Target, a PEBP family protein from Candidatus Berkelbacteria: MKLVSSDFQNNGELPAKFTCDGEGIWPNLQWSEFPAETKSFTFYLYDPDAPSGNFIHWFLINIPKEIVEIKSDEKPTCDELSNSSGKVGWYPPCPPSGKHRYVFEIFALSVEKLNISEIKNKTDLSSYILDSAQIIGLYQRK

Starting minibinder: QPLMIRILKEYLKRRSKQRGREGPKAIAREYRAILRILERMIERVERTGKGKDAAYTPHMLFEMRQMVEKELAKVEAEQ

Backbone model:
Amino acid sequence: MKLVSSDFQNNGELPAKFTCDGEGIWPNLQWSEFPAETKSFTFYLYDPDAPSGNFIHWFLINIPKEIVEIKSDEKPTCDELSNSSGKVGWYPPCPPSGKHRYVFEIFALSVEKLNISEIKNKTDLSSYILDSAQIIGLYQRK
Amino acid sequence: QPLMIRILKEYLKRRSKQRGREGPKAIAREYRAILRILERMIERVERTGKGKDAAYTPHMLFEMRQMVEKELAKVEAEQ
């Protein structure tokens, strides 16, 4: 499975327009080369370098198998779960200090629908994951 | 790291070590009280666009809440 962006390269700098220092929109993300038996996708963005550990910025489940792209600033068909600010949806990267890794992950799942009430974090997905991929953006506030 | 984050980390580390003397229920009540305070601070900042005290940003408050929530979950899992 592969995950790429037209807006940044893996382990490259995340442009400020996708952060709290800019417009705060999300970048383009595209995936491919997933198993034929894939029934749905889950998308997860987190900061493993956060002081509180693994701050969730965006968590999407139940993305239909026909969807292979998140267009910049356009939400795909999905169910959005809470980020670590306590709200549903996108919370832009905003590291309080230092250069942080922002890990964009895509999971190919063996089931068409997850029960929203049973999913709190990505570890709840483990029995359904067929394949996964990630892309990492780096960002430090000036 | 920001000073308030460092202070909270040190506090939570100390309270984790003190769990045997004070019992997990008492510590859990303390963490829940701290969470209520953090929630009020978050609500205030979100309503006004800034906290009345310049010492806290919204993002710092979200980080602090998640730190306390994780420690509370550890305490509750041991009961």

Every structure and binding effect described here was computed, not measured.

## Variant 1: H59Q/F62L/E63F

All three positions lay in binder helix 3 and touched target Phe55. His59 also packed against the target's Pro96 and Tyr91, hydrogen-bonding to the latter, Phe62 met Ser85 and Tyr91, and Glu63 met Pro51 and hydrogen-bonded to Ser52. The combination was predicted to be severely damaging. No reliable binding geometry emerged, and no single mutation could be blamed.

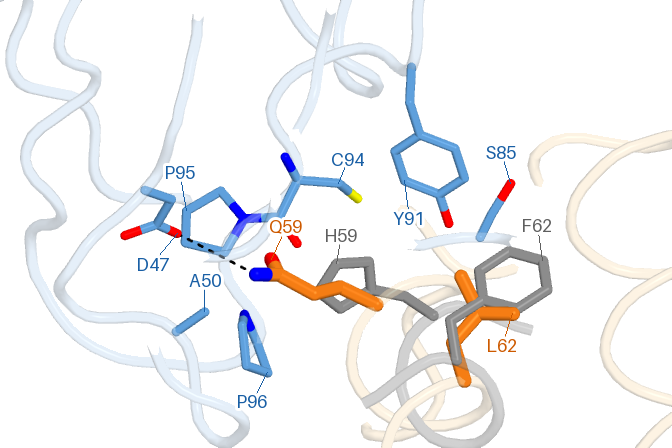
H59Q and F62L near target Ser85, Tyr91 and Pro96, with old side chains gray, new ones orange and target residues blue. These views use one predicted model apiece and draw its polar contacts as dashes; the text counts only contacts that most of the models share.

## Variant 2: E46I/H59N/R65T

Binder Glu46, in helix 2, formed a salt bridge with target Lys87, His59 bonded to Tyr91, and Arg65 bonded to the Ser85 backbone. The variant ranked far lower than the baseline. Its placement was uncertain, possibly because isoleucine cannot pair with lysine and the two shorter polar residues could not reach their partners.

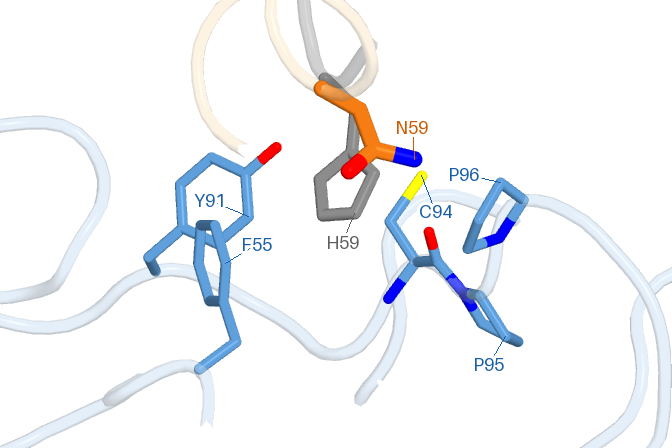
H59N, overlaid on the baseline pose, near target Phe55, Tyr91 and Pro96.

## Variant 3: K9E/E63T/M67R

Lys9, in binder helix 1, rested on target Pro51, while Glu63 and Met67 contacted target Ser52. The predicted effect was strongly negative. Without a dependable complex, the cause remained unclear among several changes of charge around this one target loop.

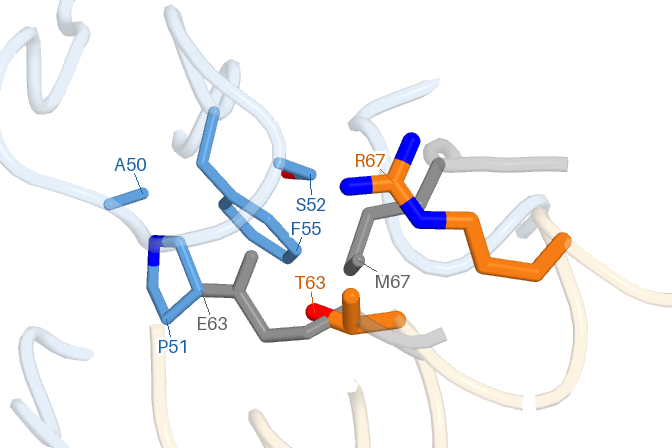
E63T and M67R beside target Pro51, Ser52 and Phe55.

## Variant 4: Q1M/K9D/K70I

Binder Gln1 and Lys9 both lay against target Pro51, and Lys70 hydrogen-bonded to the backbone of Ser52 and Gly53. The variant came out far behind in the prediction, with no settled orientation. Isoleucine cannot make the lysine's side-chain bonds, though the other mutations may also have mattered.

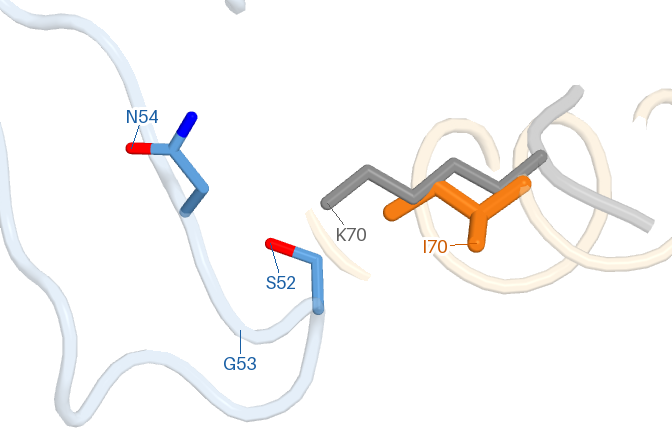
K70I next to target Ser52, Gly53 and Asn54.

## Variant 5: E63R

Binder Glu63 packed against target Pro51 and Phe55 and hydrogen-bonded to Ser52. Arginine alone was predicted to be highly damaging. The binder could not be placed reliably, suggesting that a long, positively charged side chain suited this largely nonpolar patch poorly.

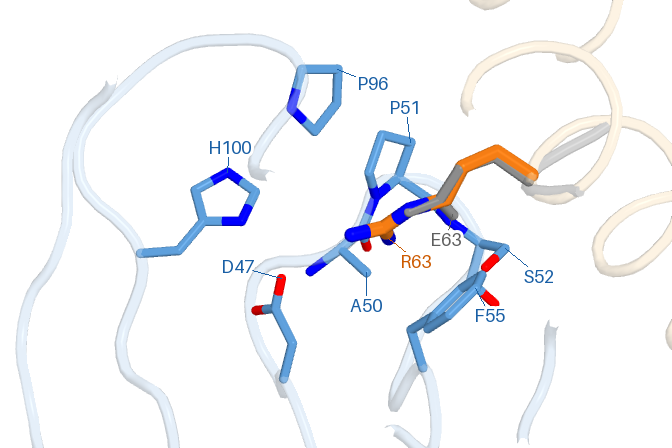
E63R, overlaid on the baseline pose, near target Pro51, Ser52, Phe55 and His100.

## Variant 6: E46W/E63I

These mutations removed the binder glutamates that paired with target Lys87 and Ser52. The variant ranked much lower and had no well-defined complex. Both polar links were presumably lost without compensating packing, and β-branched isoleucine may have fitted poorly at 63.

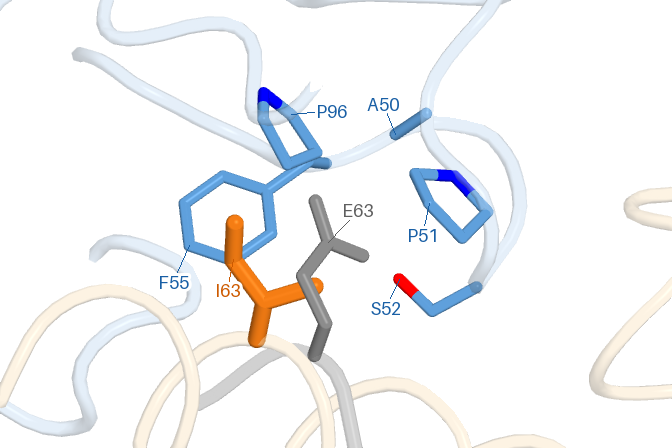
E63I, overlaid on the baseline pose, near target Pro51, Ser52 and Phe55.

## Variant 7: P58I/F62L/E63F

Pro58, in binder helix 3, had no lasting target contact. Phe62 lay against target Phe55, Ser85 and Tyr91, and Glu63 against Pro51, Ser52 and Phe55. This variant came out ahead in the prediction and became the baseline.

Leu62 kept the same partners, Ile58 grazed Tyr91, and Phe63 traded the Ser52 bonds for packing against Ala50, Pro51, Phe55, Pro96 and His100. Binder Lys52 gained contact with target Asp21, and Ala55 and Tyr56 with Cys20. Ile5 and Lys9 left Pro51, and His59 lost its bond to Tyr91.

The aromatic ring plausibly filled the patch better than glutamate. Yet F62L/E63F had also appeared in variant 1, so context mattered: removing proline may have regularized the helix, or retaining His59 may have helped.

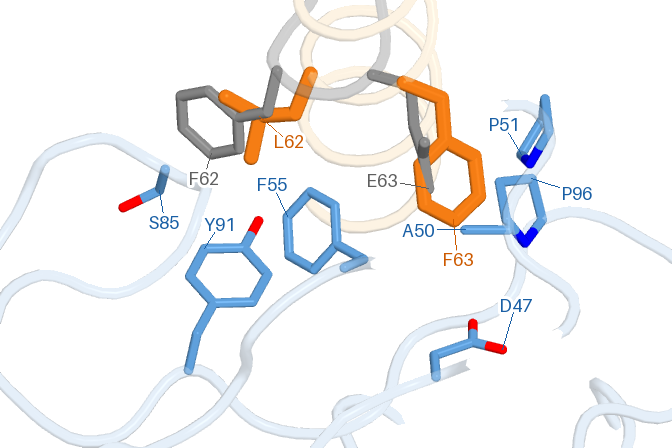
E63F and F62L against target Ala50, Pro51, Phe55, Tyr91 and Pro96.

## Variant 8: Y56P/H59L/K70I

Binder Tyr56 packed against target Cys20, Cys94, Pro95 and Arg141 and hydrogen-bonded to Asp21. His59 met Phe55, Tyr91, Cys94 and Pro96, and Lys70 bonded to the Ser52 backbone. The predicted effect was sharply negative. The binder moved to another surface, with Leu59 against target Thr42, Tyr44, Phe59, Phe107 and Ile129, and Pro56 and Ile70 making only glancing contact. Losing the tyrosine and putting proline into the helix probably contributed.

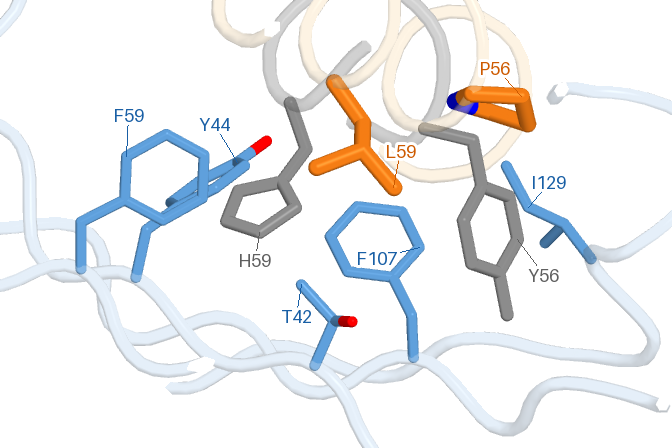
H59L and Y56P near target Tyr44, Phe59, Phe107 and Ile129, with the baseline binder overlaid on the variant's pose.

## Variant 9: E46Y/K52L/Q66N

Binder Glu46 paired with target Lys87, Lys52 bonded to the Asp21 backbone, and Gln66 bonded to Ser52 and the Asn54 backbone. The variant fell far behind in the prediction. Its position was unresolved, perhaps because three polar links around the rim were disturbed together.

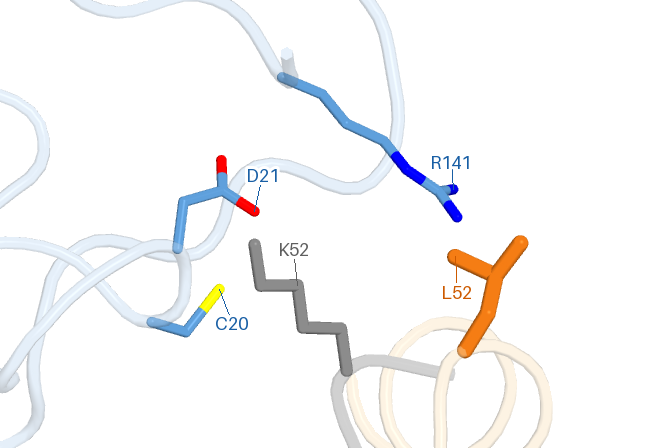
K52L, overlaid on the baseline pose, near target Cys20, Asp21 and Arg141.

## Variant 10: E43R/H59Q

Glu43, in binder helix 2, made no persistent target contact, whereas His59 sat among target Phe55, Tyr91, Cys94 and Pro96. The pair was predicted to be advantageous and was carried forward.

Gln59 kept all four partners, and Arg43 stayed clear of the target. Binder Tyr56 added packing against Asp21, Gln66 lost its bond to target Ser52, and Met67 exchanged packing on that serine for a backbone hydrogen bond. These shifts did not clearly explain the gain or assign it to either mutation. The design now held all three mutations of variant 1, pointing to P58I or E43R as what made them workable.

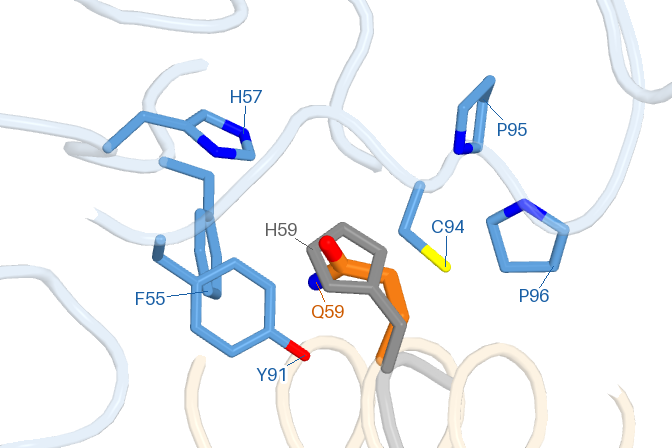
H59Q among target Phe55, Tyr91, Cys94 and Pro96.

## Variant 11: Y56F

Binder Tyr56 lay against target Cys20, Asp21, Cys94, Pro95, Pro96 and Arg141, with a hydrogen bond to Asp21. Phenylalanine ranked far lower, leaving the docking uncertain. Since only the hydroxyl was removed, its bond to Asp21 probably helped hold the ring in place.

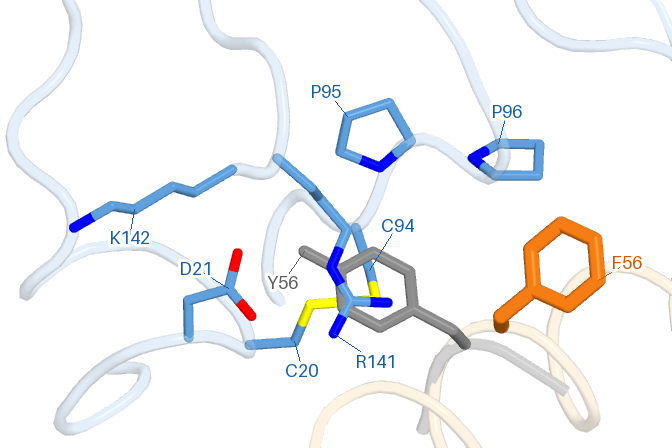
Y56F near target Cys20, Asp21, Pro95 and Arg141.

## Variant 12: Q59V/L62I

Binder Gln59 and Leu62 shared target Phe55 and Tyr91, with Gln59 also reaching Cys94 and Pro96, and Leu62 reaching Ser85. The prediction put this variant far behind, without a trustworthy complex. Both replacements are β-branched, which may have strained the helix or altered its fit against the target's rings.

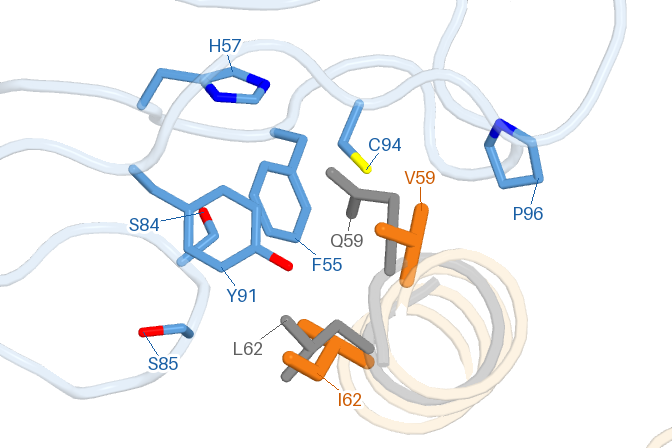
Q59V and L62I, overlaid on the baseline pose, near target Phe55, Ser85 and Tyr91.

## Variant 13: R65L/Q66N

Binder Arg65 bonded to the backbone of target Ser85. Gln66 bonded to that of Asn54 and touched Ser52 and Phe55. The change was predicted to be very damaging, and no clear binding mode remained. Leucine has no side-chain donor and asparagine is shorter than glutamine, so both bonds may have been lost.

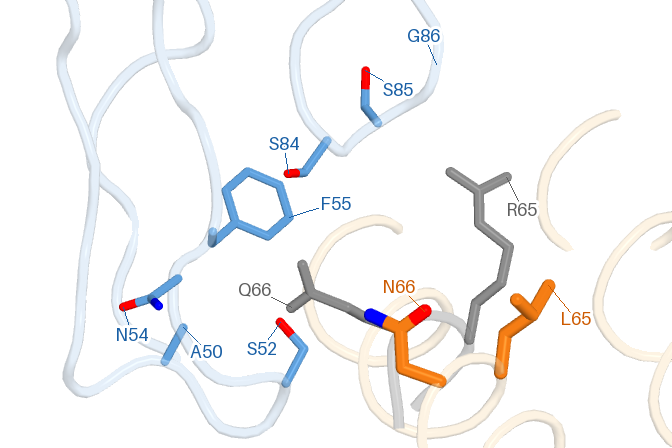
Q66N and R65L near target Ser52, Asn54, Phe55 and Ser85.

## Variant 14: A55S/M60F/F63L

Binder Ala55 touched target Cys20, Met60 brushed Pro96, and Phe63 covered the patch from Pro51 to His100. The variant ranked much lower. No reliable complex was available to show why, but leucine may have underfilled the patch, or Phe60 crowded Pro96.

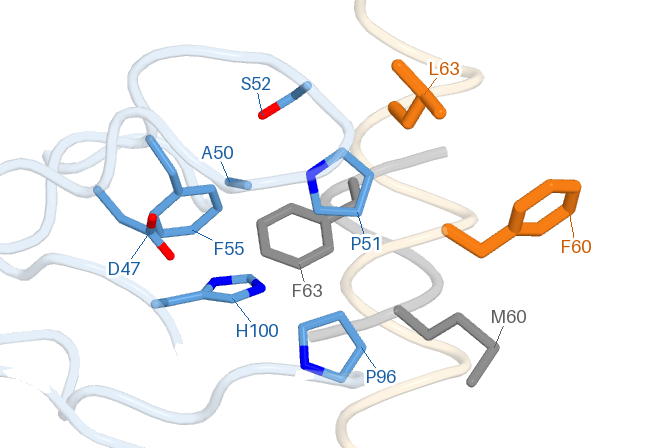
F63L and M60F near target Pro51, Phe55, Pro96 and His100.

## Variant 15: Q59F

Binder Gln59 was enclosed by target Phe55, Tyr91, Cys94 and Pro96. The predicted effect of phenylalanine was strongly negative, with the binder's position left in doubt. The site had accommodated histidine and glutamine, so the new ring was probably too bulky or lacked a needed polar group.

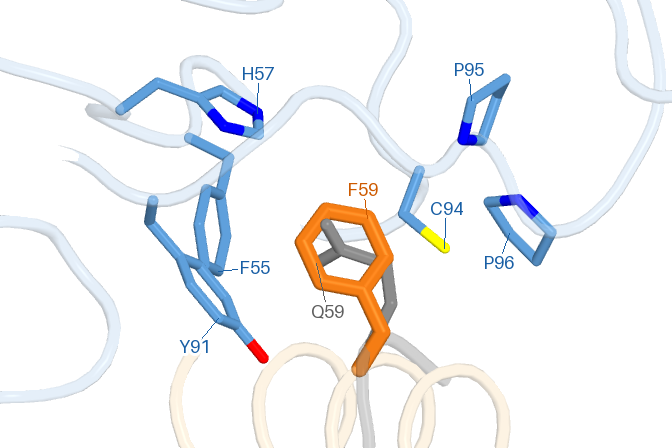
Q59F among target Phe55, His57, Tyr91 and Pro96.

## Variant 16: A26K

Ala26, in binder helix 2, lay away from the interface. The lysine variant ranked higher and became the baseline. Lys26 did not engage the target either, although binder Ile5 regained contact with target Pro51 and Lys52 lost a salt bridge to Asp21. The contacts did not explain the gain, which may have reflected surface charge or the binder's own fold.

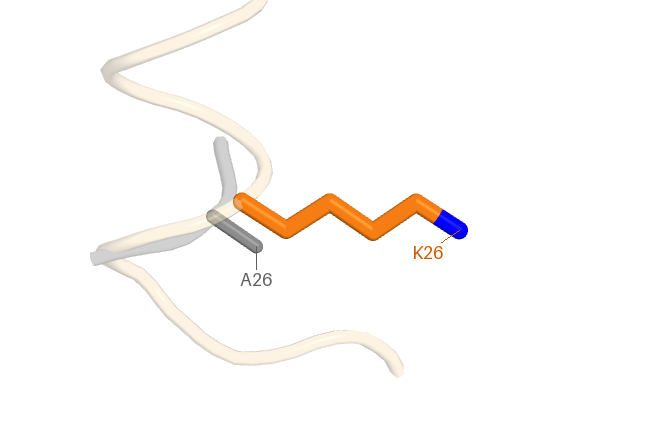
A26K, with no target residue close enough to be drawn.

## Variant 17: I5V

Ile5, in binder helix 1, rested on target Pro51. Valine came out far behind in the prediction and gave no dependable placement. That contact had been absent from earlier baselines, so its loss was an incomplete explanation, and packing within the binder may have suffered.

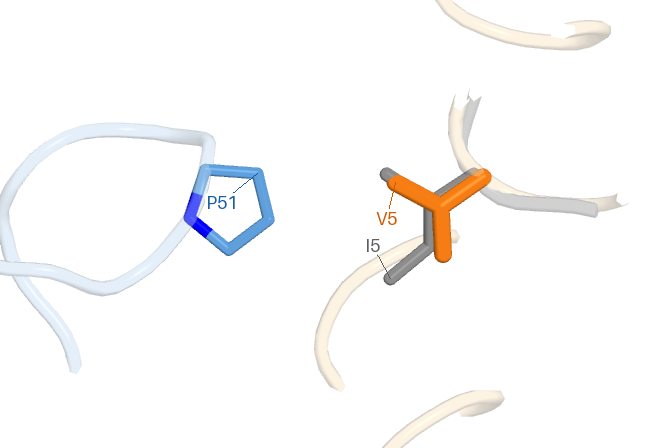
I5V, overlaid on the baseline pose, beside target Pro51.

## Variant 18: L62K

Binder Leu62 packed against target Phe55, Ser85 and Tyr91. Lysine was predicted to be severely damaging. The complex was poorly defined, consistent with the cost of burying a charge against aromatic rings without an acidic partner.

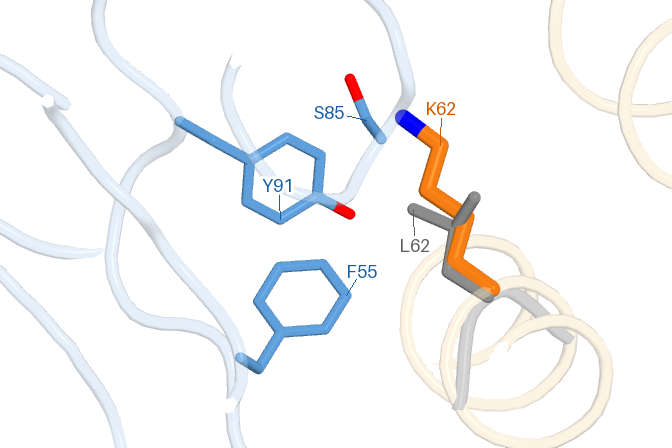
L62K, overlaid on the baseline pose, near target Phe55, Ser85 and Tyr91.

## Variant 19: I58V/F63L/R65W

Binder Ile58 grazed target Tyr91, Phe63 packed around Pro51, Phe55 and Pro96, and Arg65 bonded to the Ser85 backbone. The variant ranked far lower, with no convincing docked arrangement. A second poor result with F63L supported a preference for the ring, although neither variant isolated it.

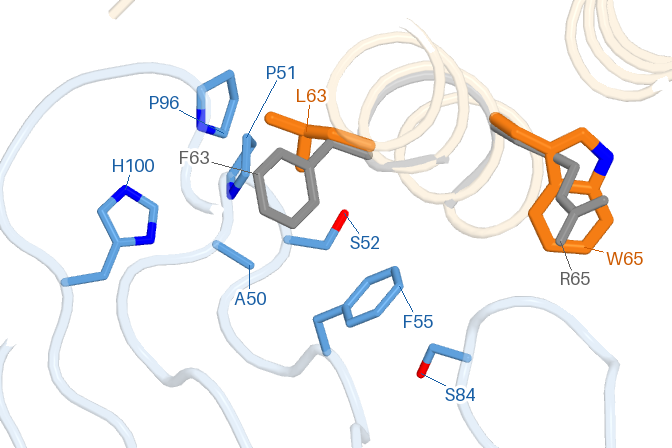
F63L and R65W, overlaid on the baseline pose, near target Pro51, Phe55, Ser84 and Pro96.

## Final design

Variant 16, carrying A26K/E43R/P58I/H59Q/F62L/E63F, was the best overall. It ranked far higher than the start, and its interface was predicted with confidence.

Final sequence: QPLMIRILKEYLKRRSKQRGREGPKKIAREYRAILRILERMIRRVERTGKGKDAAYTIQMLLFMRQMVEKELAKVEAEQ

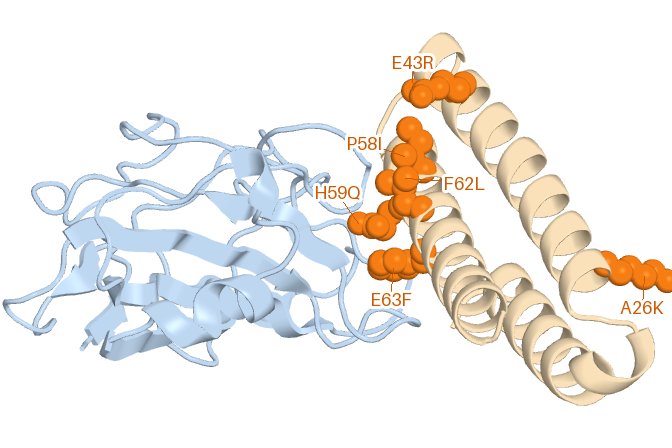
The final complex, with the target pale blue, the binder pale orange and side chains that differ from the start as orange spheres.

## What the predictions favored

Binder helix 3 carried most of the interface. The predictions favored tyrosine at 56, bonded to target Asp21, and a medium-sized polar residue such as glutamine at 59, between Phe55, Tyr91, Cys94 and Pro96. They favored leucine at 62 against Phe55 and Tyr91, and phenylalanine at 63 over Ala50, Pro51, Phe55, Pro96 and His100, in designs with isoleucine replacing Pro58.

Around this core, binder Glu46 and Asp53 paired with target Lys87 and Arg141, while Lys52, Arg65, Gln66 and Lys70 bonded to target loop backbones. Long polar side chains appeared preferable on this rim, although they were only replaced in combinations. Away from the interface, lysine was favored at 26.

The clearest things to avoid were removing the Tyr56 hydroxyl, placing phenylalanine at 59, introducing positive charge at 62 or 63, and shortening Ile5. Variants with β-branched residues at 59, 62 or 63 also ranked lower, though always with other mutations present.